Researcher: The binder covers a mostly helical patch, with adjoining loops, on an Archaeoglobales dinitrogenase iron-molybdenum cofactor biosynthesis domain-containing protein.

The target is: MRIAATTLKGGIDDIVTPQFGRTATFTIVDYDGGVKNVEVVENRAASQSSGAGIAAAQMLVDKKVEVLLTGHVGPKAMNVLRAAGIRAFVAEGLRVRDAVEKLLKGELEEITAPSSGMGKGMGRGMGGGRGRGMGGGMGGGRWR

The starting minibinder, 78 residues long, is: QKEETIDEIFQNFIEKFIKAAEKFKNSKDKEKVLKKFEEQSFKRFVKEYKKYGGGDEDEEELKMMFKALVRIAKKKLQ

Folding the sequences together gives this model.
């Protein structure tokens, strides 16, 4: 099984980063009853003004990746990943090693729809039942 | 639903590309035929994608998505 994780410096002990298309590196793990190989690949698409997620997905296709470990995937990249049959799972904040282990145990949430990673509203507040001005005081705030 | 329609557009192109490549695999004109198929298919791809839920993609992004589909199809032929 070829597994790609979005990483910073890369390696099996690096942390899975949240963003797919603009990650600095991919850590590619060959797993077959154990870790058989670890390859770190620079993401040359990360600096593109347009289409970084599409280009990153294309690179995973070229690398014959079957599974992606990341945090969020944009809609354009997700279209390509689905067409390629590459399944994506939420693993941000885990070490690559730990994310692979959780993947194999079926403990990771699959990414089946694109995510921007941000709310569209004014954020979440904790407002205390009074007006929800621009995050006014902490009086029972329901808003952030 | 939007994603299902886009997925159908993508899979339909991939399948048609594979069938064209298989049909002409022994032809001296294979590369020329597939290039023409790509050019005609790209025009249909842009039309269908914009109709069903392509939102803010620019022409370069649409070309990149389409090229990714060609690579996926070529990988399946190997």
């Amino acid at each position: 099984m070829r597994i790609a994780a979005t990483t910073l410096k890369g390696g099996i002990d690096d942390i899975v980063t949240p963003q797919f298309g603009r990650t600095a590196t991919f850590t590619i793990v060959d797993y077959d009853g154990g870790v058989k190989n670890v390859e770190v690949v620079e993401n040359r698409a990360a600096s593109q003004s347009s289409g970084a997620g599409i280009a990153a997905a294309q690179m995973l296709v070229d690398k014959k990746v079957e599974v992606l470990l990341t945090g969020h995937v944009g809609p354009k990249a997700m279209n390509v990943l689905r067409a390629a049959g590459i399944r994506a799972f939420v693993a941000e904040g885990l070490r690559v090693r730990d994310a692979v282990e959780k993947l194999l145990k079926g403990e990771l949430e699959e990414i089946t729809a694109p995510s921007s990673g941000m709310g569209k509203g004014m954020g979440r507040g904790m407002g205390g039942g009074r007006g929800r001005g621009m995050g006014g005081g902490m009086g029972g705030g329901r808003w952030r | 639903q939007k994603e299902e329609t886009i997925d159908e557009i993508f899979q339909n192109f991939i399948e048609k590309f594979i069938k064209a490549a298989e049909k002409f695999k022994n032809s001296k004109d294979k590369e020329k035929v597939l290039k023409k198929f790509e050019e005609q298919s790209f025009k249909r791809f842009v039309k269908e994608y914009k109709k069903y839920g392509g939102g803010d993609e620019d022409e370069e992004e649409l070309k990149m998505m389409f090229k990714a589909l060609v690579r996926i199809a070529k990988k399946k032929l190997q």

How do they meet?

Modeller: Binder helix 3 lies across target Ile54, Gln58, Val61 and Val80, helix 1 meets target Asn79, Arg82 and Ala83, and an acidic binder loop faces target Lys76. All structures and binding outcomes here come from prediction, with nothing measured.

Researcher: What comes of Glu61 to Pro, Ala68 to Leu and Arg71 to Lys, all in helix 3?

Modeller: They come out far behind in the prediction. Glu61 and Arg71 originally form salt bridges with target Lys76 and Asp62, respectively, and Ala68 rests against target Gln58 and Val80. Now no reliable placement emerges. Proline may distort the helix, or leucine may crowd the interface.

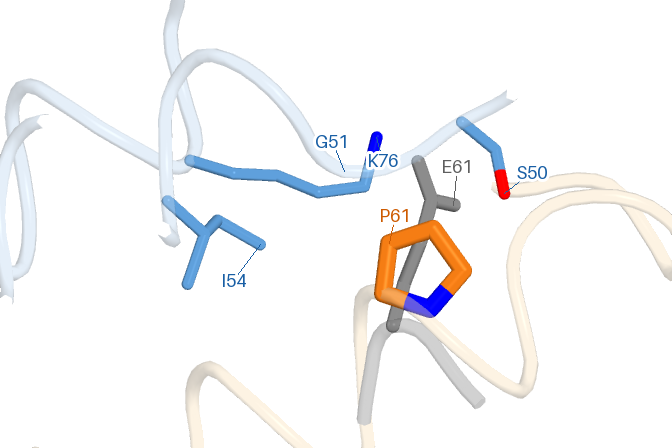
Glu61 to Pro near target Ser50, Gly51, Ile54 and Lys76, with the old side chain gray, the new one orange and target residues blue. Here and below, any dashes link polar atoms that lie close in one sampled model; a bond that most other predictions lack is treated as absent in the text.

Researcher: And Phe10 to Gln in helix 1, with Lys67 to Thr and Lys75 to Asn in helix 3?

Modeller: The modelled interaction gets stronger, and this becomes the working design. Gln10 keeps phenylalanine's contact with target Ala83 and hydrogen-bonds to the target's Asn79 backbone. Asn75 trades contact with target Lys64 for a hydrogen bond to the target's Val61 backbone. Position 67 still grazes target Gln58. Amides suit exposed backbone, though the credit cannot be divided.

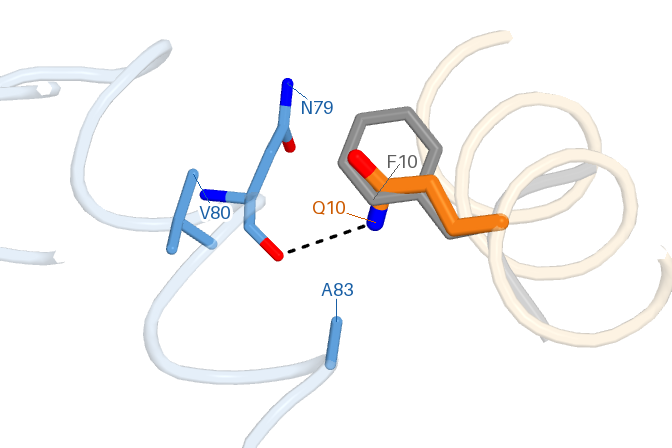
Phe10 to Gln beside target Asn79, Val80 and Ala83.

Researcher: What about Arg71 to Ser alone?

Modeller: It comes out ahead in the prediction and is kept. A salt bridge to target Asp62 gives way to a hydrogen bond with target Gln58. A short polar side chain may fit more easily here.

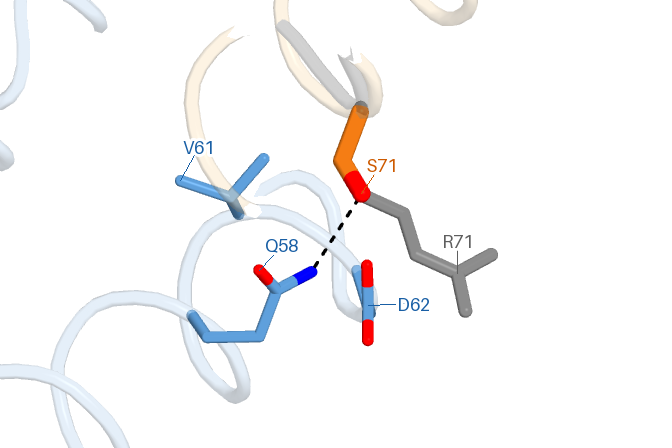
Arg71 to Ser beside target Gln58, Val61 and Asp62.

Researcher: Suppose Glu61 goes to Gln?

Modeller: The prediction is level, so glutamate stays. Glutamine loses the salt bridge but still touches target Ile54 and Lys76, and hydrogen-bonds to target Ser50. The charge seems dispensable.

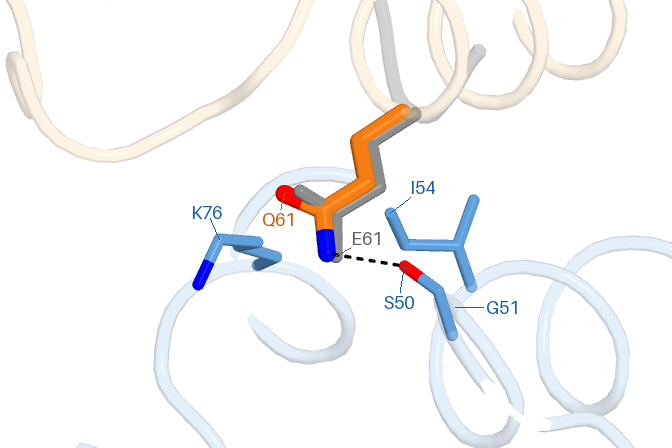
Glu61 to Gln among target Ser50, Gly51, Ile54 and Lys76.

Researcher: How about Phe42 to Ala and Gly53 to Ser in helix 2, with Gly55 to Glu and Glu57 to Asp in the following loop?

Modeller: This step strengthens the modelled interaction, and all four join the working design. Only position 57 steadily touches the target, adding a salt bridge to target Lys76 as binder Asp56 loses its own. Binder Glu61 gains contact with target Ser50 and Gly51, while binder Tyr49 loses its hydrogen bond to target Asn79. The loop may settle better, but no replacement is isolated.

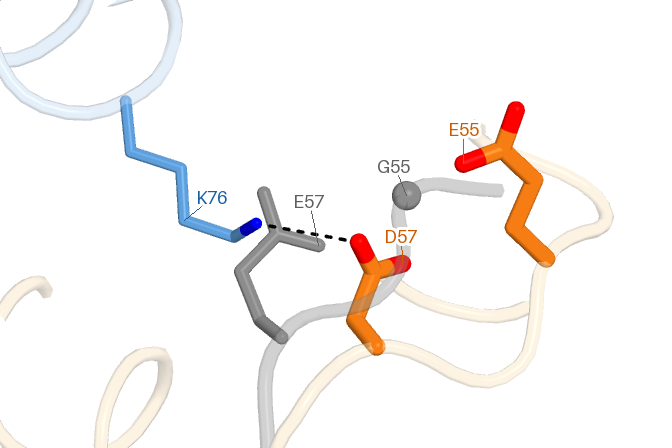
Glu57 to Asp and Gly55 to Glu, with target Lys76.

Researcher: And Ser41 to Ala in helix 2?

Modeller: The prediction hardly moves, and serine remains. Neither residue makes lasting contact with the target.

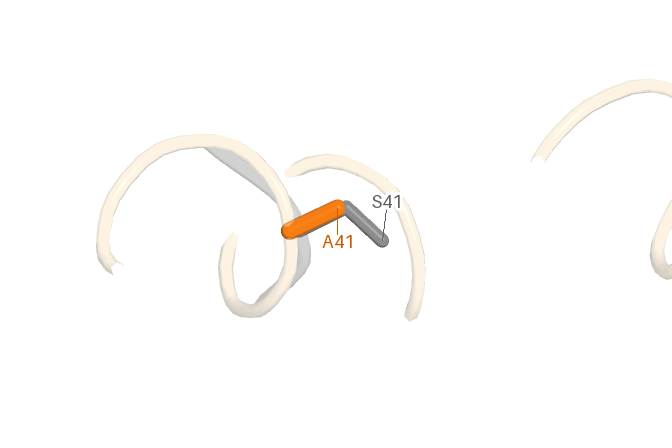
Ser41 to Ala, with no target residue close enough to draw.

Researcher: What follows from Ile9 to Val in helix 1, Ser27 to Lys in a loop and Lys30 to Ala in helix 2?

Modeller: The modelled interaction gets much weaker, so they are dropped. None steadily touches the target, yet the binder shifts, and its Ile6, Gln10 and Gln11 lose contacts with target Asn79 and Ala83. The cause is unclear, though internal packing may change.

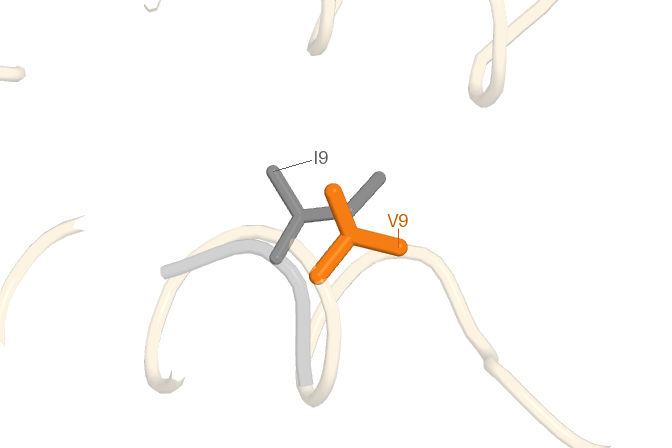
Ile9 to Val, with the old binder overlaid on the new pose and no target residue nearby.

Researcher: What of Gln11 to Glu and Ile14 to Trp in helix 1, plus Glu61 to Asp?

Modeller: That design falls far behind in the prediction and is discarded. Glu11 touches target Arg142 instead of bonding to the target's Ala83 backbone, and Trp14 finds no steady partner. The shorter Asp61 loses target Ile54 and the salt bridge to target Lys76. Binder Ile6, Asp7 and Gln10 also lose contacts, so the blame may be shared.

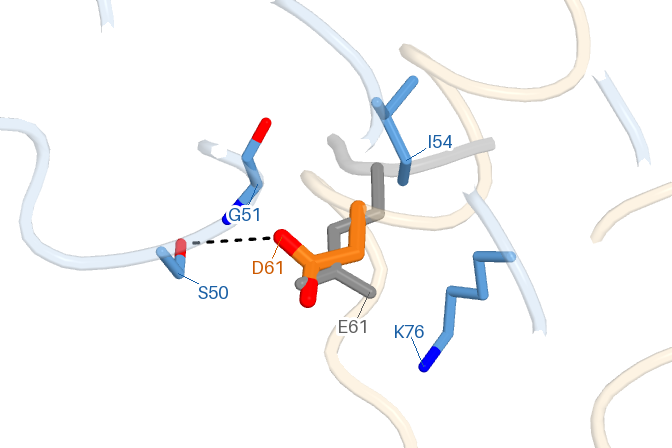
Glu61 to Asp among target Ser50, Gly51, Ile54 and Lys76.

Researcher: And Asp7 to Leu and Ala20 to Val in helix 1, with Phe66 to Leu and Leu77 to Ala in helix 3?

Modeller: Predicted binding is about the same, and none is kept. Position 7 exchanges its salt bridge with target Arg82 for packing against target Ala83, perhaps an even trade. The others have no steady target contact.

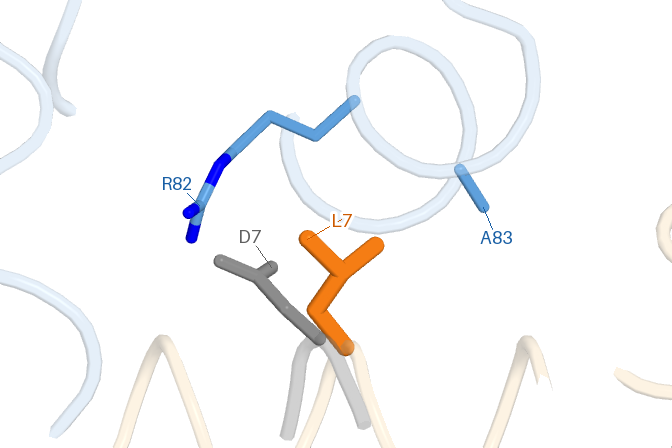
Asp7 to Leu near target Arg82 and Ala83, with the old binder overlaid on the new pose.

Researcher: How does Asn75 to Leu fare?

Modeller: It ties in the prediction, so asparagine stays. Hydrogen bonds to target Lys64 and the target's Val61 backbone give way to nonpolar contact with that valine, which may compensate.

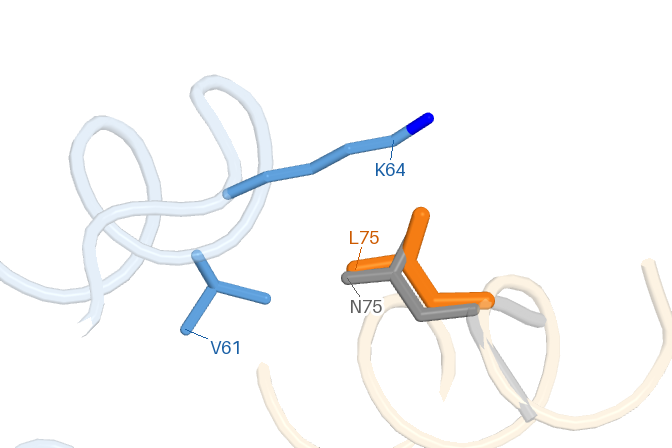
Asn75 to Leu near target Val61 and Lys64, with the old binder overlaid on the new pose.

Researcher: And Gln78 to Asp, at the binder's tail?

Modeller: The modelled interaction is essentially unchanged, as is the working design. A glancing contact with target Lys64 becomes a salt bridge, probably too exposed to water to add much.

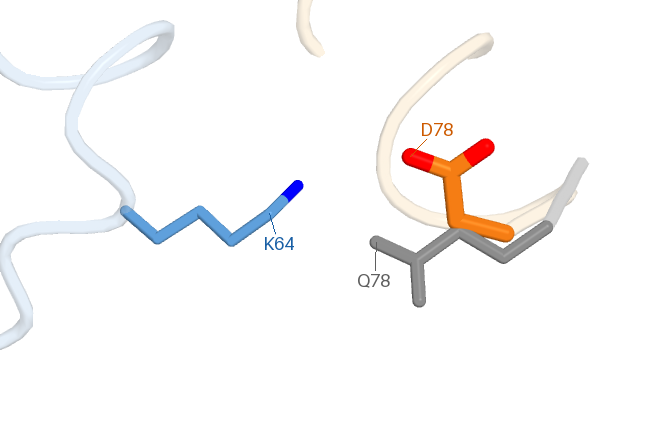
Gln78 to Asp beside target Lys64.

Researcher: What about Ile6 to Thr, Glu61 to Thr and Gln78 to Glu?

Modeller: Together they weaken the modelled interaction and are set aside. Thr6 loses isoleucine's contact with target Asn79. Thr61 only brushes target Ile54 and Lys76, giving up glutamate's salt bridge and its bond to the target's Gly51 backbone. Glu78 pairs with target Lys64, but that apparently cannot offset the lost packing.

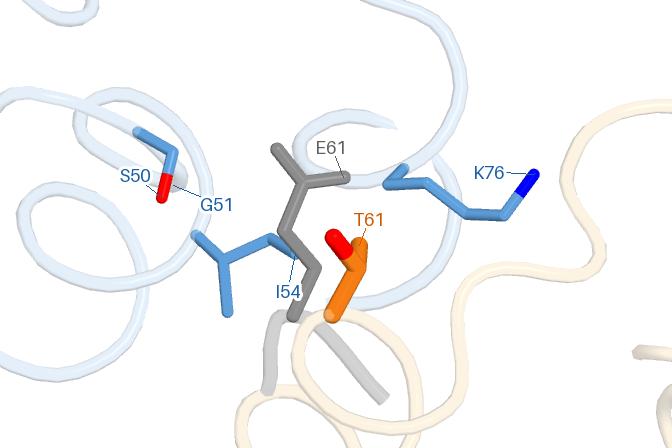
Glu61 to Thr among target Ser50, Gly51, Ile54 and Lys76.

Researcher: Suppose Leu62, in helix 3, goes to Phe?

Modeller: The prediction puts it far behind, so leucine stays. Leucine sits against target Lys76, whereas phenylalanine hardly reaches it, and binder Gln11 loses its bond to target Ala83. The rigid ring may fit poorly and disturb the binder's helices.

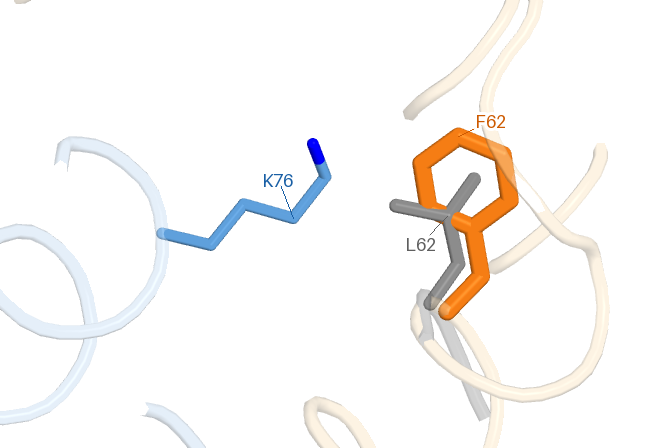
Leu62 to Phe beside target Lys76.

Researcher: And Ile72 to Gln, further along that helix?

Modeller: The modelled interaction becomes far weaker, and isoleucine is retained. It nestles among target Val61, Ala83 and Ala84. Glutamine hydrogen-bonds to target Gln58 and the backbone of target Val80 and Ala84, but the binder shifts and helix 1 loses contacts with target Asn79 and Arg82. This nonpolar patch seems to suit a hydrocarbon better.

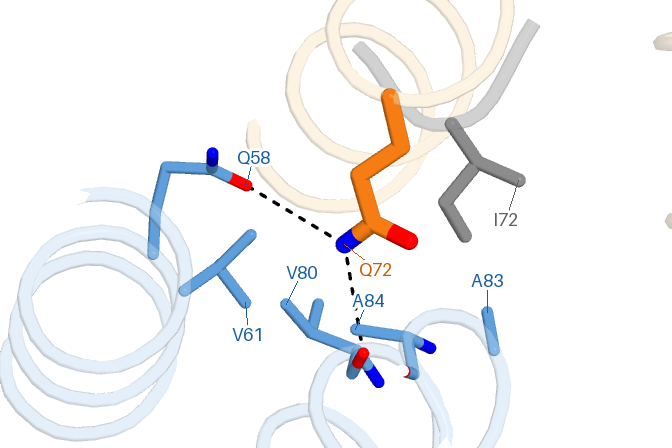
Ile72 to Gln among target Gln58, Val61, Val80, Ala83 and Ala84, with the old binder overlaid on the new pose.

Researcher: What does Met64 to Leu do?

Modeller: Neither comes out ahead in the prediction, so methionine stays. Leucine misses target Ala55 but still covers target Gly51 and Ile54, which seems sufficient.

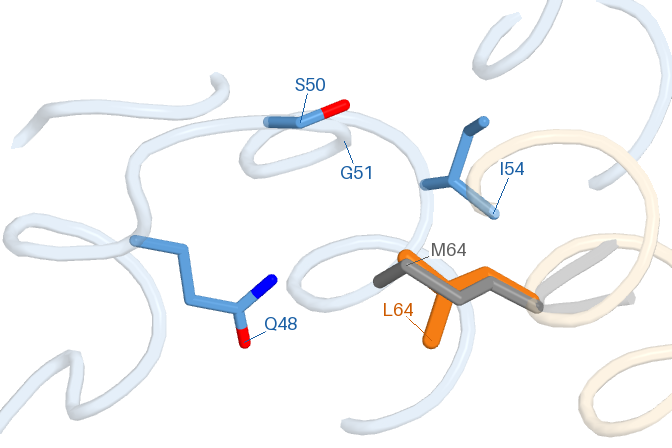
Met64 to Leu near target Gln48, Ser50, Gly51 and Ile54, with the old binder overlaid on the new pose.

Researcher: And Thr67 to Asn?

Modeller: Predicted binding holds steady, and threonine remains. Both merely skim target Gln58.

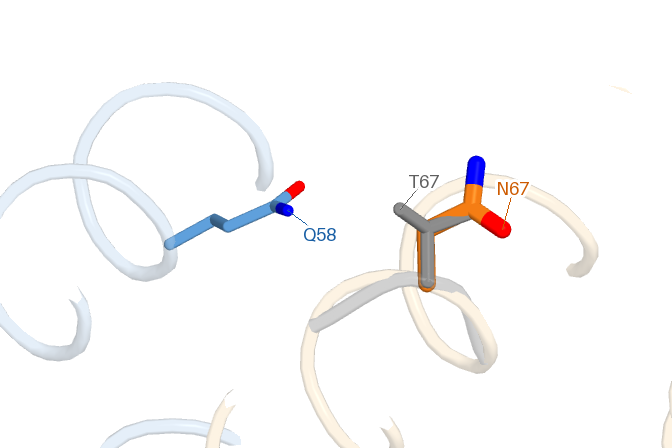
Thr67 to Asn beside target Gln58.

Researcher: Which design is best overall?

Modeller: The one carrying Gln10, Ala42, Ser53, Glu55, Asp57, Thr67, Ser71 and Asn75. It comes out far ahead of the start in the prediction, with a confidently modelled interface.

Its sequence is: QKEETIDEIQQNFIEKFIKAAEKFKNSKDKEKVLKKFEEQSAKRFVKEYKKYSGEDDDEEELKMMFTALVSIAKNKLQ

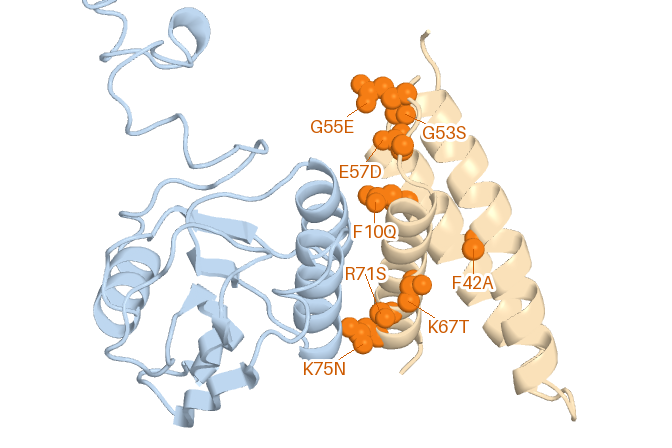
The final complex, with the target pale blue, the binder pale orange and side chains that differ from the start as orange spheres.

Researcher: So what does this target want from a binder?

Modeller: The predictions favor a nonpolar face on helix 3: Ile72 against target Val61, Ala83 and Ala84, Leu62 against target Lys76, and methionine or leucine at 64 over target Gly51 and Ile54. Binder Met65 and Ala68 complete that face, though neither is varied alone.

Around it, they favor serine over arginine at binder position 71, and a long polar residue, glutamate or glutamine, at 61. The best design also places Asp57 by target Lys76, and Ile6, Gln10 and Gln11 along target Asn79 and Ala83. Binder positions 67, 75 and 78 tolerate some variety.

They argue against glutamine at 72, phenylalanine at 62 and, less certainly, proline or shorter side chains at 61. Helix 1 loses target contacts in several of the designs predicted to be much weaker, so its seating looks worth protecting, while an extra salt bridge at the rim brings no predicted gain.